A Designed Minibinder Against the Toxin RelE: Mutations at the Interface and Their Predicted Effects

The target is the addiction module toxin RelE, the toxin half of a bacterial toxin-antitoxin pair. The binder is a minibinder of 92 residues.

Target sequence: MKYKIKFKKSVIRDLRKITKPEVEKLLKQITQNLPSETKRCPKLKDRFKGLRKYRIGNYRIIFVLLENTVLITRISHRKDIYKKL

Starting binder sequence: QPNKLFIANMKLFISYEGGKSSVADILKDIEKVEKSDLRKIFPSELDQLKSAVKKGDKKAFKKVAKKMFKKVEKESPEIEFEEEDDDEDEEQ

In silico complex, binder last:
């Protein structure tokens, strides 16, 4: 069974800051590519227990890998990732 | 493609929630989806969405958008959108 992709509501707020063409690009790559990359994505530091990041251009997709689910919690520009965590 | 459907819905929802788009711009975006092959998946929802936008009815818009995302989950069960809903009429 493949991973399900679930988006937290907080992602809506993050996506509103991004232009619509970039949002489309990000969502395509997340839904098509992220499920096969999950365990290869680096974990964040210990205090961000369970969180991993997936890089798409200048953006970082923050997610938790649950049993059968990739739960997207944040989408952040690379310069902002330190501010939002 | 199921991803195409999800992406189209997300773009519409972001556009309305942002509050900077005019009613005319939001209606144009809905009409683009209406002229696509996605119209067959949403036989009544697109009209309901247009009505909500014209009235400025945020509750009706969210209700229709929720229906549309549920249809996307049916077509593509590997994609879900997590909603935290208070079921209150108050603005958040």
């Amino acid at each position: 069974m493949k991973y399900k992709i679930k988006f937290k509501k907080s992602v809506i707020r993050d996506l509103r800051k991004i232009t619509k063409p970039e949002v489309e690009k990000l969502l395509k790559q997340i839904t098509q590519n992220l499920p096969s990359e999950t365990k290869r994505c680096p974990k964040l530091k210990d205090r961000f227990k369970g969180l991993r990041k997936y890089r798409i251009g200048n953006y970082r997709i923050i997610f938790v890998l649950l049993e059968n689910t990739v739960l997207i919690t944040r989408i952040s520009h690379r310069k902002d990732i330190y501010k939002k965590l | 493609q199921p991803n195409k459907l999800f992406i189209a819905n997300m773009k519409l929802f972001i556009s309305y929630e942002g509050g900077k788009s005019s009613v005319a711009d939001i209606l144009k975006d809905i009409e683009k989806v209406e002229k696509s092959d996605l119209r067959k998946i949403f036989p009544s929802e697109l009209d309901q969405l247009k009505s909500a936008v014209k009235k400025g009815d945020k509750k009706a818009f969210k209700k229709v958008a929720k229906k549309m995302f549920k249809k996307v989950e049916k077509e593509s069960p590997e994609i879900e959108f997590e909603e935290e809903d208070d079921d209150e009429d108050e603005e958040q």

The starting design meets the target in two places. The first is helix 1 of the binder, which lies against the target's helices. There binder F6 rests on target F7, I7 on E24, L27 and K28, M10 on L15 and L27, F13 on I12, and I14 on L15 and R16. Binder K11 forms a salt bridge with target E24, and S15 a hydrogen bond with K20. The second is a strand near the binder's C-terminus, which runs beside the target strand K4 to F7. The backbones of binder E78, E80 and E82 hydrogen-bond to target I5 and F7, while I79 covers T31, F81 covers F7 and I12, and the side chains of E80 and E82 lie over lysines K6 and K8. Between these two regions, N3 hydrogen-bonds to T31 and D29 pairs with K20. The target surface is thus greasy in the middle and rich in positive charge around it. All structures and outcomes in this document come from a structural model; they are plausible predictions that no experiment has verified.

F6A together with E78Y in the binder is expected to lower affinity for the target, relative to the starting design, which stays the best design so far. F6 sits in helix 1 against target F7, and E78 in the loop before the strand, where its backbone bonds to I5. The model gives no trustworthy placement for this mutant, so its new contacts cannot be read. A likely factor is that alanine is too small to replace the aromatic ring over F7, though the two mutations are not separated here.

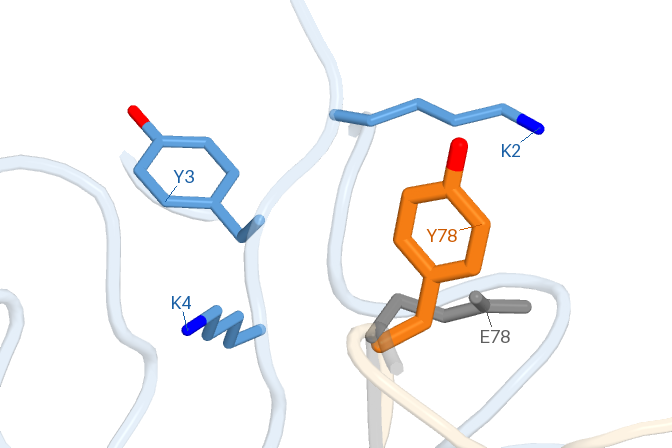
Close-up of the E78Y mutation, with the old side chain in gray, the new one in orange and target residues K2, Y3 and K4 in blue. Throughout, dashed lines are the polar contacts of just the one model drawn; some don't hold up in repeat predictions, and the text doesn't count them.

N3H with E78D in the binder, when compared with the best design so far, produces tighter predicted binding, and both mutations are carried forward. At position 3, a loop residue, the hydrogen bond to target T31 gives way to packing of the histidine against the same residue. At position 78 the backbone hydrogen bond to I5 is kept, and the acid is merely shorter. Binder E17 also comes to rest on R16. The larger histidine ring may cover T31 better than asparagine does, but the gain belongs to the pair.

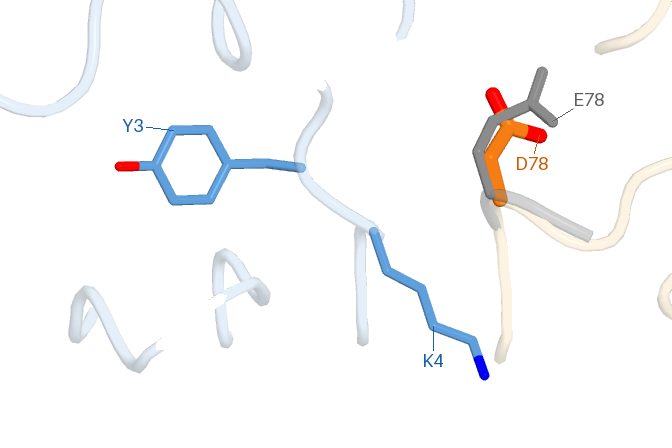
Close-up of the E78D mutation, with target residues Y3 and K4.

Predicted binding of this binder to the target, given K20Q, stays level with the best design so far, and the mutation is not kept. K20 lies in the loop after helix 1 and has no steady contact with the target in this design; nor does the glutamine that replaces it. With nothing gained or lost at the interface, a neutral result is what one would expect.

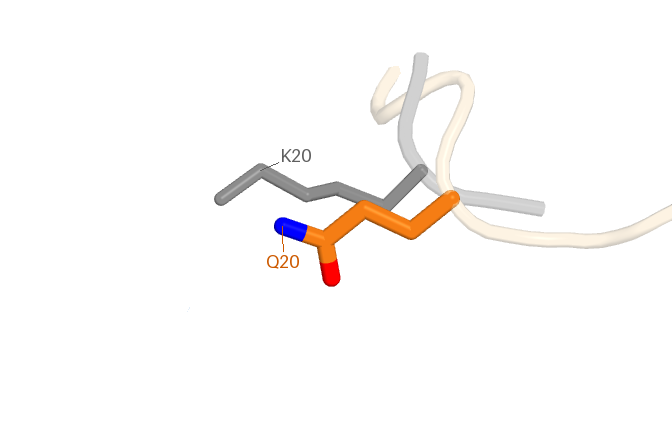
Close-up of the K20Q mutation, with no target residue near enough to be drawn.

H3S combined with D78W in the binder is expected to lower affinity for the target, so H3 and D78 remain. Serine exchanges the packing on target T31 for a hydrogen bond to it, and W78 keeps the backbone bond to I5. M10 even gains a contact with I12. The interface therefore looks largely preserved, and the loss probably reflects something subtler, such as the removal of an acid from a region where the target is rich in lysine.

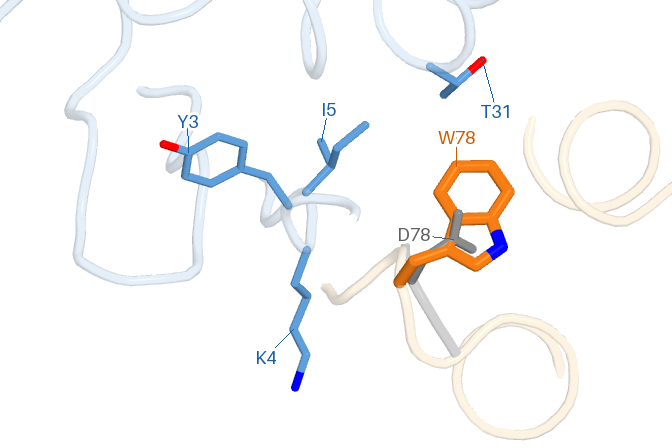
Close-up of the D78W mutation, with target residues Y3, K4, I5 and T31.

F6Y in the binder, when compared with the best design so far, produces looser predicted binding, and F6 is retained. This mutation is tested alone, so the result bears directly on the position. The phenylalanine rests on target F7, ring against greasy ring. Tyrosine keeps the ring but adds a polar hydroxyl group, which may be poorly accommodated there. The model does not place this mutant reliably, so the fate of the contact itself remains unknown.

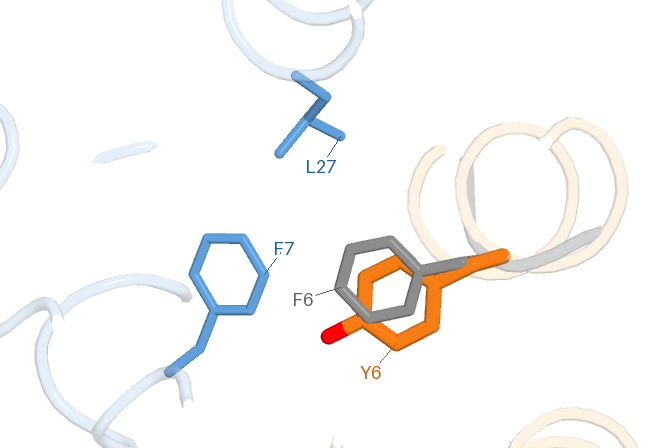
Close-up of the F6Y mutation, with target residues F7 and L27.

Predicted binding of this binder to the target, given I7T and F81T, drops below that of the best design so far, and neither mutation is kept. In helix 1, T7 still touches target E24 and L27 but loses K28. In the strand, T81 still touches F7 but loses I12. Elsewhere E17 leaves R16 and E82 leaves K6, while F6 gains L27, M10 gains I12, and the E82 side chain bonds to the backbone of K9. The gains do not appear to compensate for replacing two greasy side chains with a smaller, more polar one.

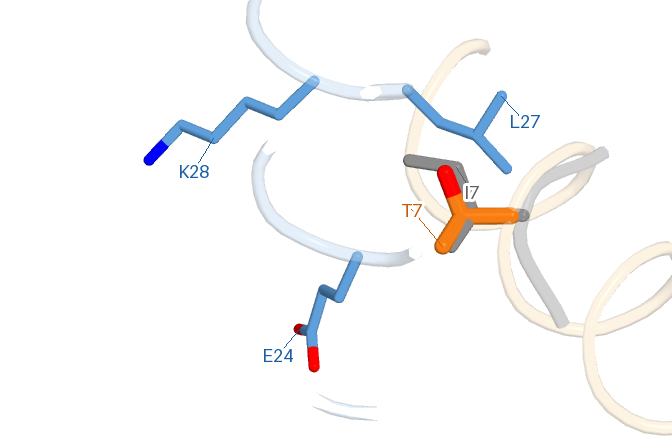
Close-up of the I7T mutation, with target residues E24, L27 and K28.

E83M in the binder is expected to raise affinity for the target, and M83 joins the best design so far. E83 sits in the loop after the strand and only grazes target K9; the methionine has no steady contact at all. A salt bridge appears between binder E73 and K4, but I7 loses E24, S15 loses its hydrogen bond to K20, and E17 loses R16. The contacts do not explain this improvement.

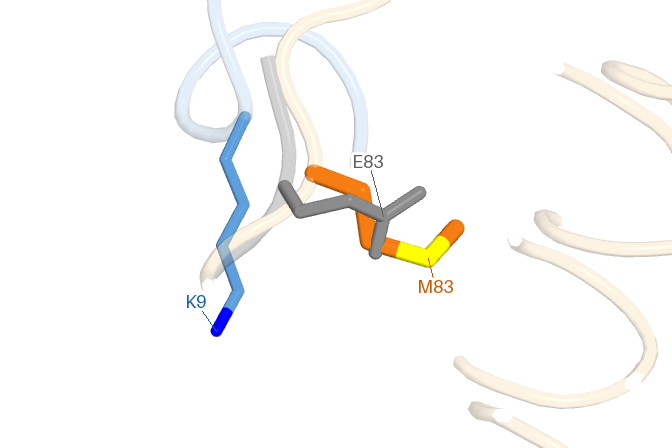
Close-up of the E83M mutation, with target residue K9.

I79Q in the binder, when compared with the best design so far, produces much looser predicted binding, and I79 stays. This is again a single mutation. The isoleucine sits in the strand and packs on target F7 and T31; the glutamine holds on to T31 but loses F7. I14 picks up I12, which does not rescue the design. The simplest inference is that a polar side chain is a poor partner for the phenylalanine.

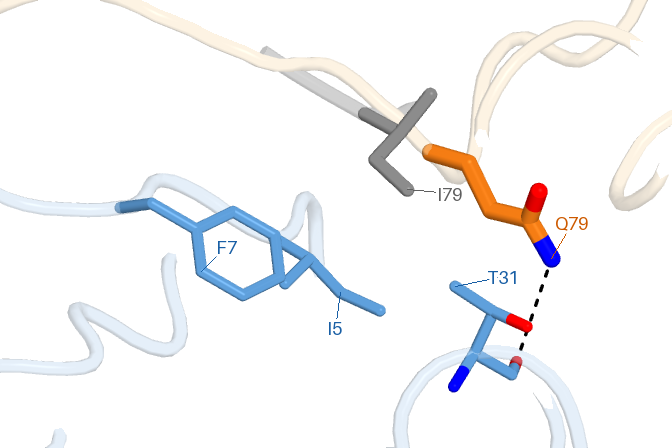
Close-up of the I79Q mutation, with target residues I5, F7 and T31.

Predicted binding of this binder to the target, given K11M and D25E, rises above that of the best design so far, and both mutations are carried forward. In helix 1, K11 forms a salt bridge with target E24. M11 gives that up and lies instead across K20, V23 and E24, where a long, uncharged side chain plausibly suits V23. Position 25, in helix 2, has no steady target contact before or after. The backbone of E82 also gains a hydrogen bond to K9, while E17 loses I12. The contacts point towards M11, but the pair is not separated.

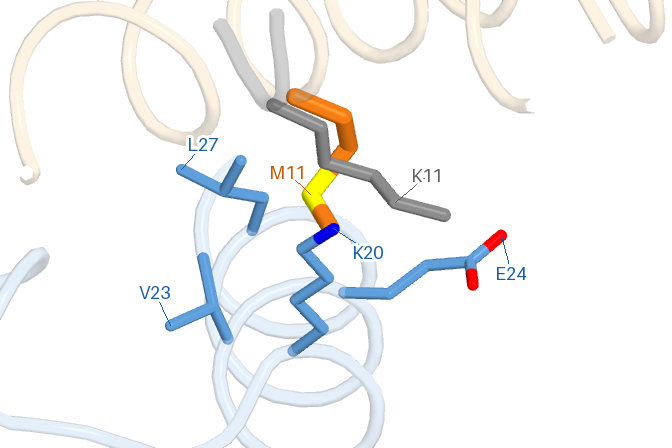
Close-up of the K11M mutation, with target residues K20, V23, E24 and L27.

E82N plus M83R in the binder is expected to lower affinity for the target, so E82 and M83 remain. The backbone of residue 82 keeps its hydrogen bonds to target F7 and K9, but the asparagine side chain no longer covers K6 and K8. R83 grazes K9 just as M83 does, and M10 gains I12. The probable cost is the loss of a negative charge facing two lysines, although R83 may contribute.

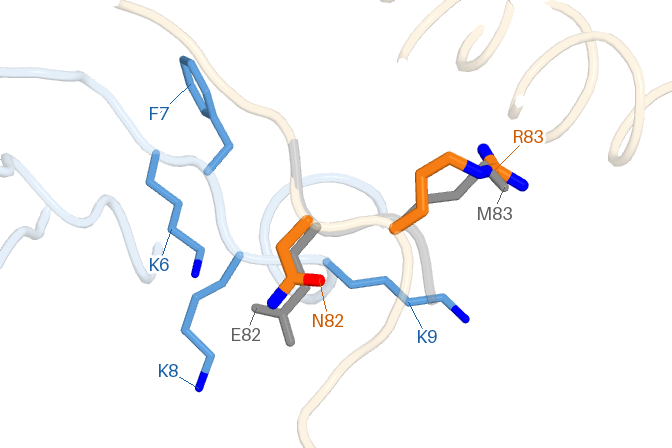
Close-up of the E82N and M83R mutations, with target residues K6, F7, K8 and K9.

I7E with E82D in the binder, when compared with the best design so far, produces looser predicted binding, and neither mutation is kept. I7 packs on target L27 and K28, whereas E7 only grazes L27, K28 and T31. D82 keeps its backbone bonds and its cover of K6 but no longer reaches K8. New salt bridges form from D78 to K2 and from D85 to K9, and I79 loses I5. Extra charge pairs at the edge seem not to make up for a charged side chain placed beside a leucine.

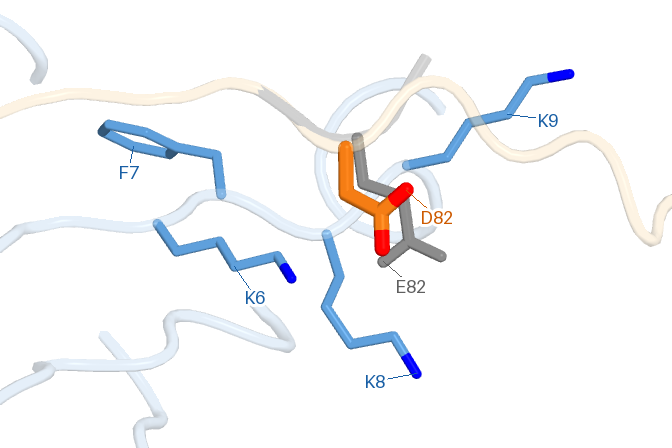
Close-up of the E82D mutation, with target residues K6, F7, K8 and K9.

Predicted binding of this binder to the target, given F13Y, I14V, K20Q and E73H, rises, and all four mutations enter the best design so far. Y13 keeps its place on target I12. V14 keeps L15 but gives up R16. Q20 now packs on R16, and its side chain hydrogen-bonds to the backbone of that residue, where K20 only grazes it. E73 loses its slight touch on K4 when it becomes histidine. The new contacts of Q20 are the clearest gain, yet K20Q alone is neutral in the earlier background, so the credit stays with the group.

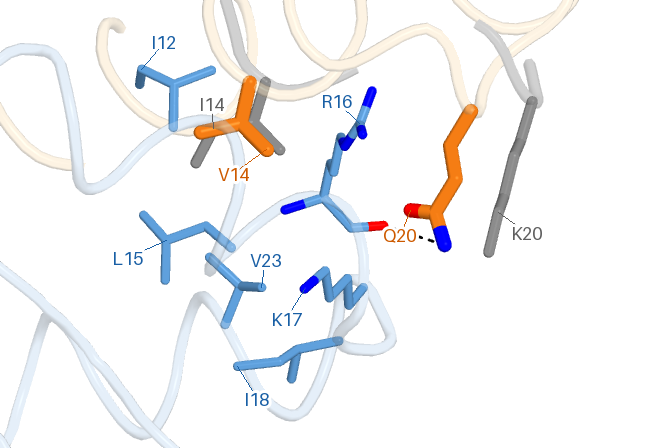
Close-up of the I14V and K20Q mutations, with target residues I12, L15, R16, K17, I18 and V23.

M10F, I79V, F81H and Q92L together in the binder are expected to lower affinity for the target, and none is kept. F10 packs more fully than M10, reaching target F7, I12, L15 and L27. The strand fares worse: V79 keeps T31 but loses I5 and F7, and H81 keeps F7 but loses K9 and I12. Residue 92 touches nothing steadily in either form. V14 gains I12, and E82 trades its backbone bond to K9 for one made by its side chain. The reduced greasy contact along the strand is a reasonable suspect.

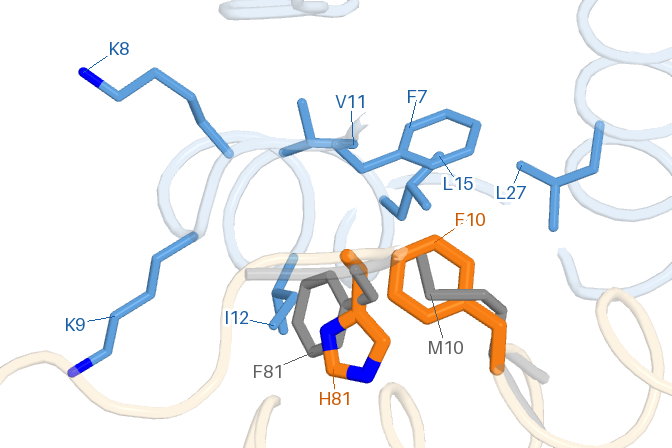
Close-up of the M10F and F81H mutations, with target residues F7, K8, K9, V11, I12, L15 and L27.

H3L, M11K, G18P and E80D in the binder, when compared with the best design so far, produce much looser predicted binding, and all four are dropped. L3 packs on target T31 and Q32. K11 regains the salt bridge with E24 but loses K20 and V23. P18 loses a faint touch on R16, and D80 keeps its backbone bonds but not its salt bridge with K6. Q20 also loses its bond to R16, and I79 loses I5 and F7, despite new contacts from M10 and V14. Proline fits poorly within a helix and may disturb helix 1, but the four effects cannot be separated.

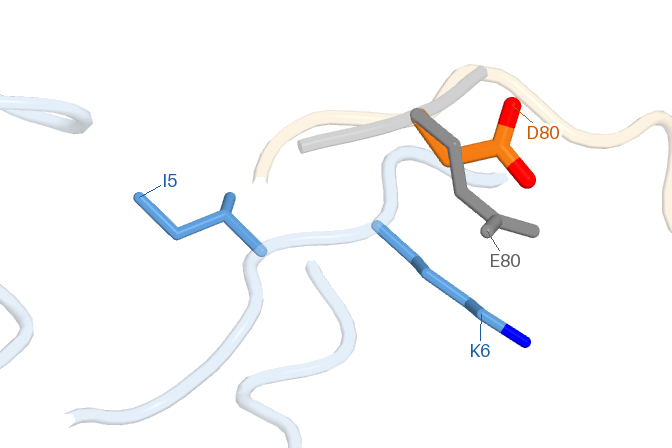
Close-up of the E80D mutation, with target residues I5 and K6.

Predicted binding of this binder to the target, given Q20L, D29Y, M83Y and Q92Y, drops, and the best design so far is unchanged. L20 still packs on target R16 but cannot make the hydrogen bond to its backbone. Y29, in helix 2, merely brushes K20, where D29 forms a salt bridge. Y83 grazes K9 as before, Y92 has no steady contact, and the backbone of E82 loses its bond to K9. The loss of the charge pair between D29 and K20 probably contributes.

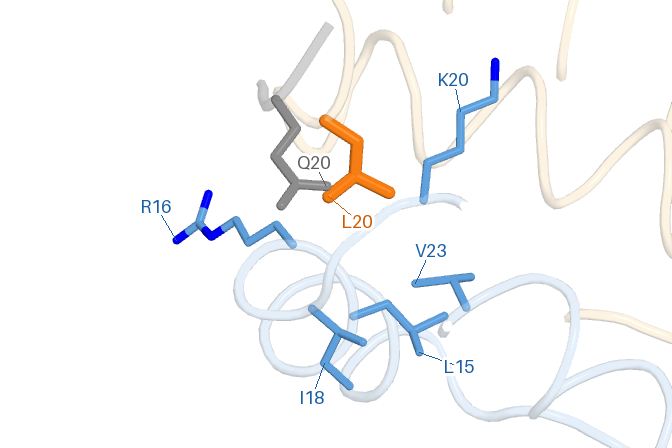
Close-up of the Q20L mutation, with the old binder laid onto the new pose and target residues L15, R16, I18, K20 and V23.

Q20R alongside I79L in the binder is expected to lower affinity for the target, so Q20 and I79 remain. R20 leaves target R16 and hydrogen-bonds to the backbone of I18 instead. L79 keeps I5 and T31 but loses F7. M10 gains L27 and V14 gains R16. Since leucine is as greasy as isoleucine, its different shape may be what costs the contact with F7, though the share of each mutation is unknown.

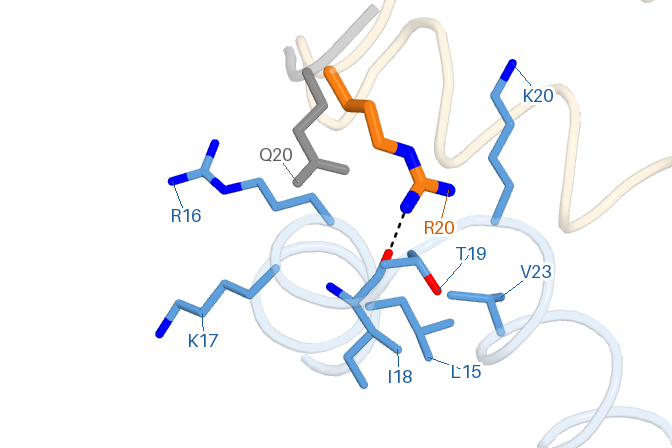
Close-up of the Q20R mutation, with target residues L15, R16, K17, I18, T19, K20 and V23.

I41L in the binder, when compared with the best design so far, produces equivalent predicted binding, and I41 is kept. The residue lies in helix 3, with no steady target contact in either form. Exchanging one greasy side chain for another of the same size, away from the interface, gives the model little to respond to.

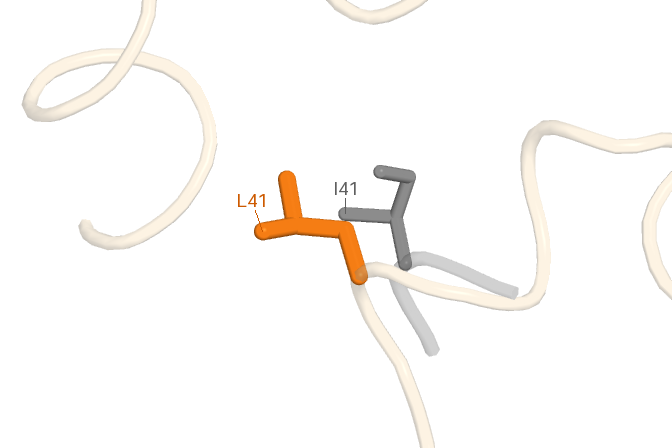
Close-up of the I41L mutation, with no target residue near enough to be drawn.

The overall best is therefore the design that carries N3H, K11M, F13Y, I14V, K20Q, D25E, E73H, E78D and E83M. It is predicted to bind far better than the starting design, and the model places its interface with confidence.

Final binder sequence: QPHKLFIANMMLYVSYEGGQSSVAEILKDIEKVEKSDLRKIFPSELDQLKSAVKKGDKKAFKKVAKKMFKKVHKESPDIEFEMEDDDEDEEQ

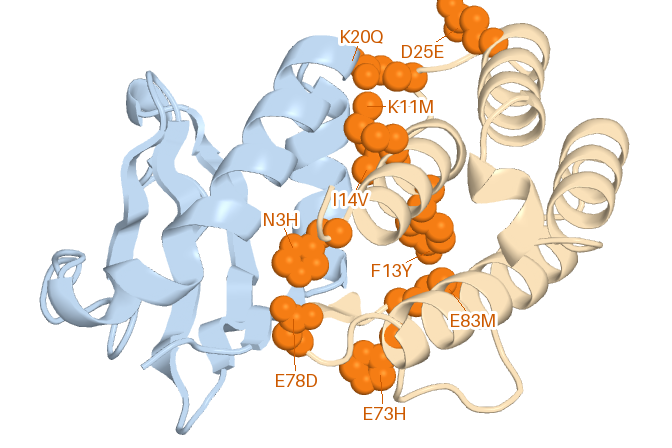
The whole final complex, with the target in pale blue, the binder in pale orange and the side chains that differ from the start as orange spheres.

What this target wants from a binder, as far as the predictions go, is a greasy core with acids around it. The firmest lessons come from mutations tested alone. Position 79 favors isoleucine, which packs on target I5, F7 and T31; glutamine is far worse, and valine and leucine both lose F7 in mutants that do worse, though other mutations accompany them. Position 6 favors phenylalanine against F7, since even tyrosine is worse. Methionine at position 83 helps for reasons the contacts do not show.

Other preferences carry more doubt, because the mutations came in groups. Position 7 appears to want a greasy side chain over L27 and K28, and position 81 a phenylalanine over F7, K9 and I12; polar replacements at both appear only in weaker mutants. Position 11 seems to suit methionine along K20, V23 and E24 better than a lysine paired with E24. Glutamate at 82, facing K6 and K8, appears preferable to asparagine or aspartate, glutamate at 80 pairs with K6, and aspartate at 29 pairs with K20. At 78 a short acid is favored over the bulky aromatics, and at 3 histidine sits well on T31. Glutamine at 20 can hold R16, but its value depends on the background.

The predictions therefore favor keeping the strand pairing, filling the surface around F7, I12 and L27 with greasy side chains, and setting acids opposite the lysines. They advise against polar groups in that core, against giving up the acids around it, and against trusting a new contact at the edge to repay a loss at the center.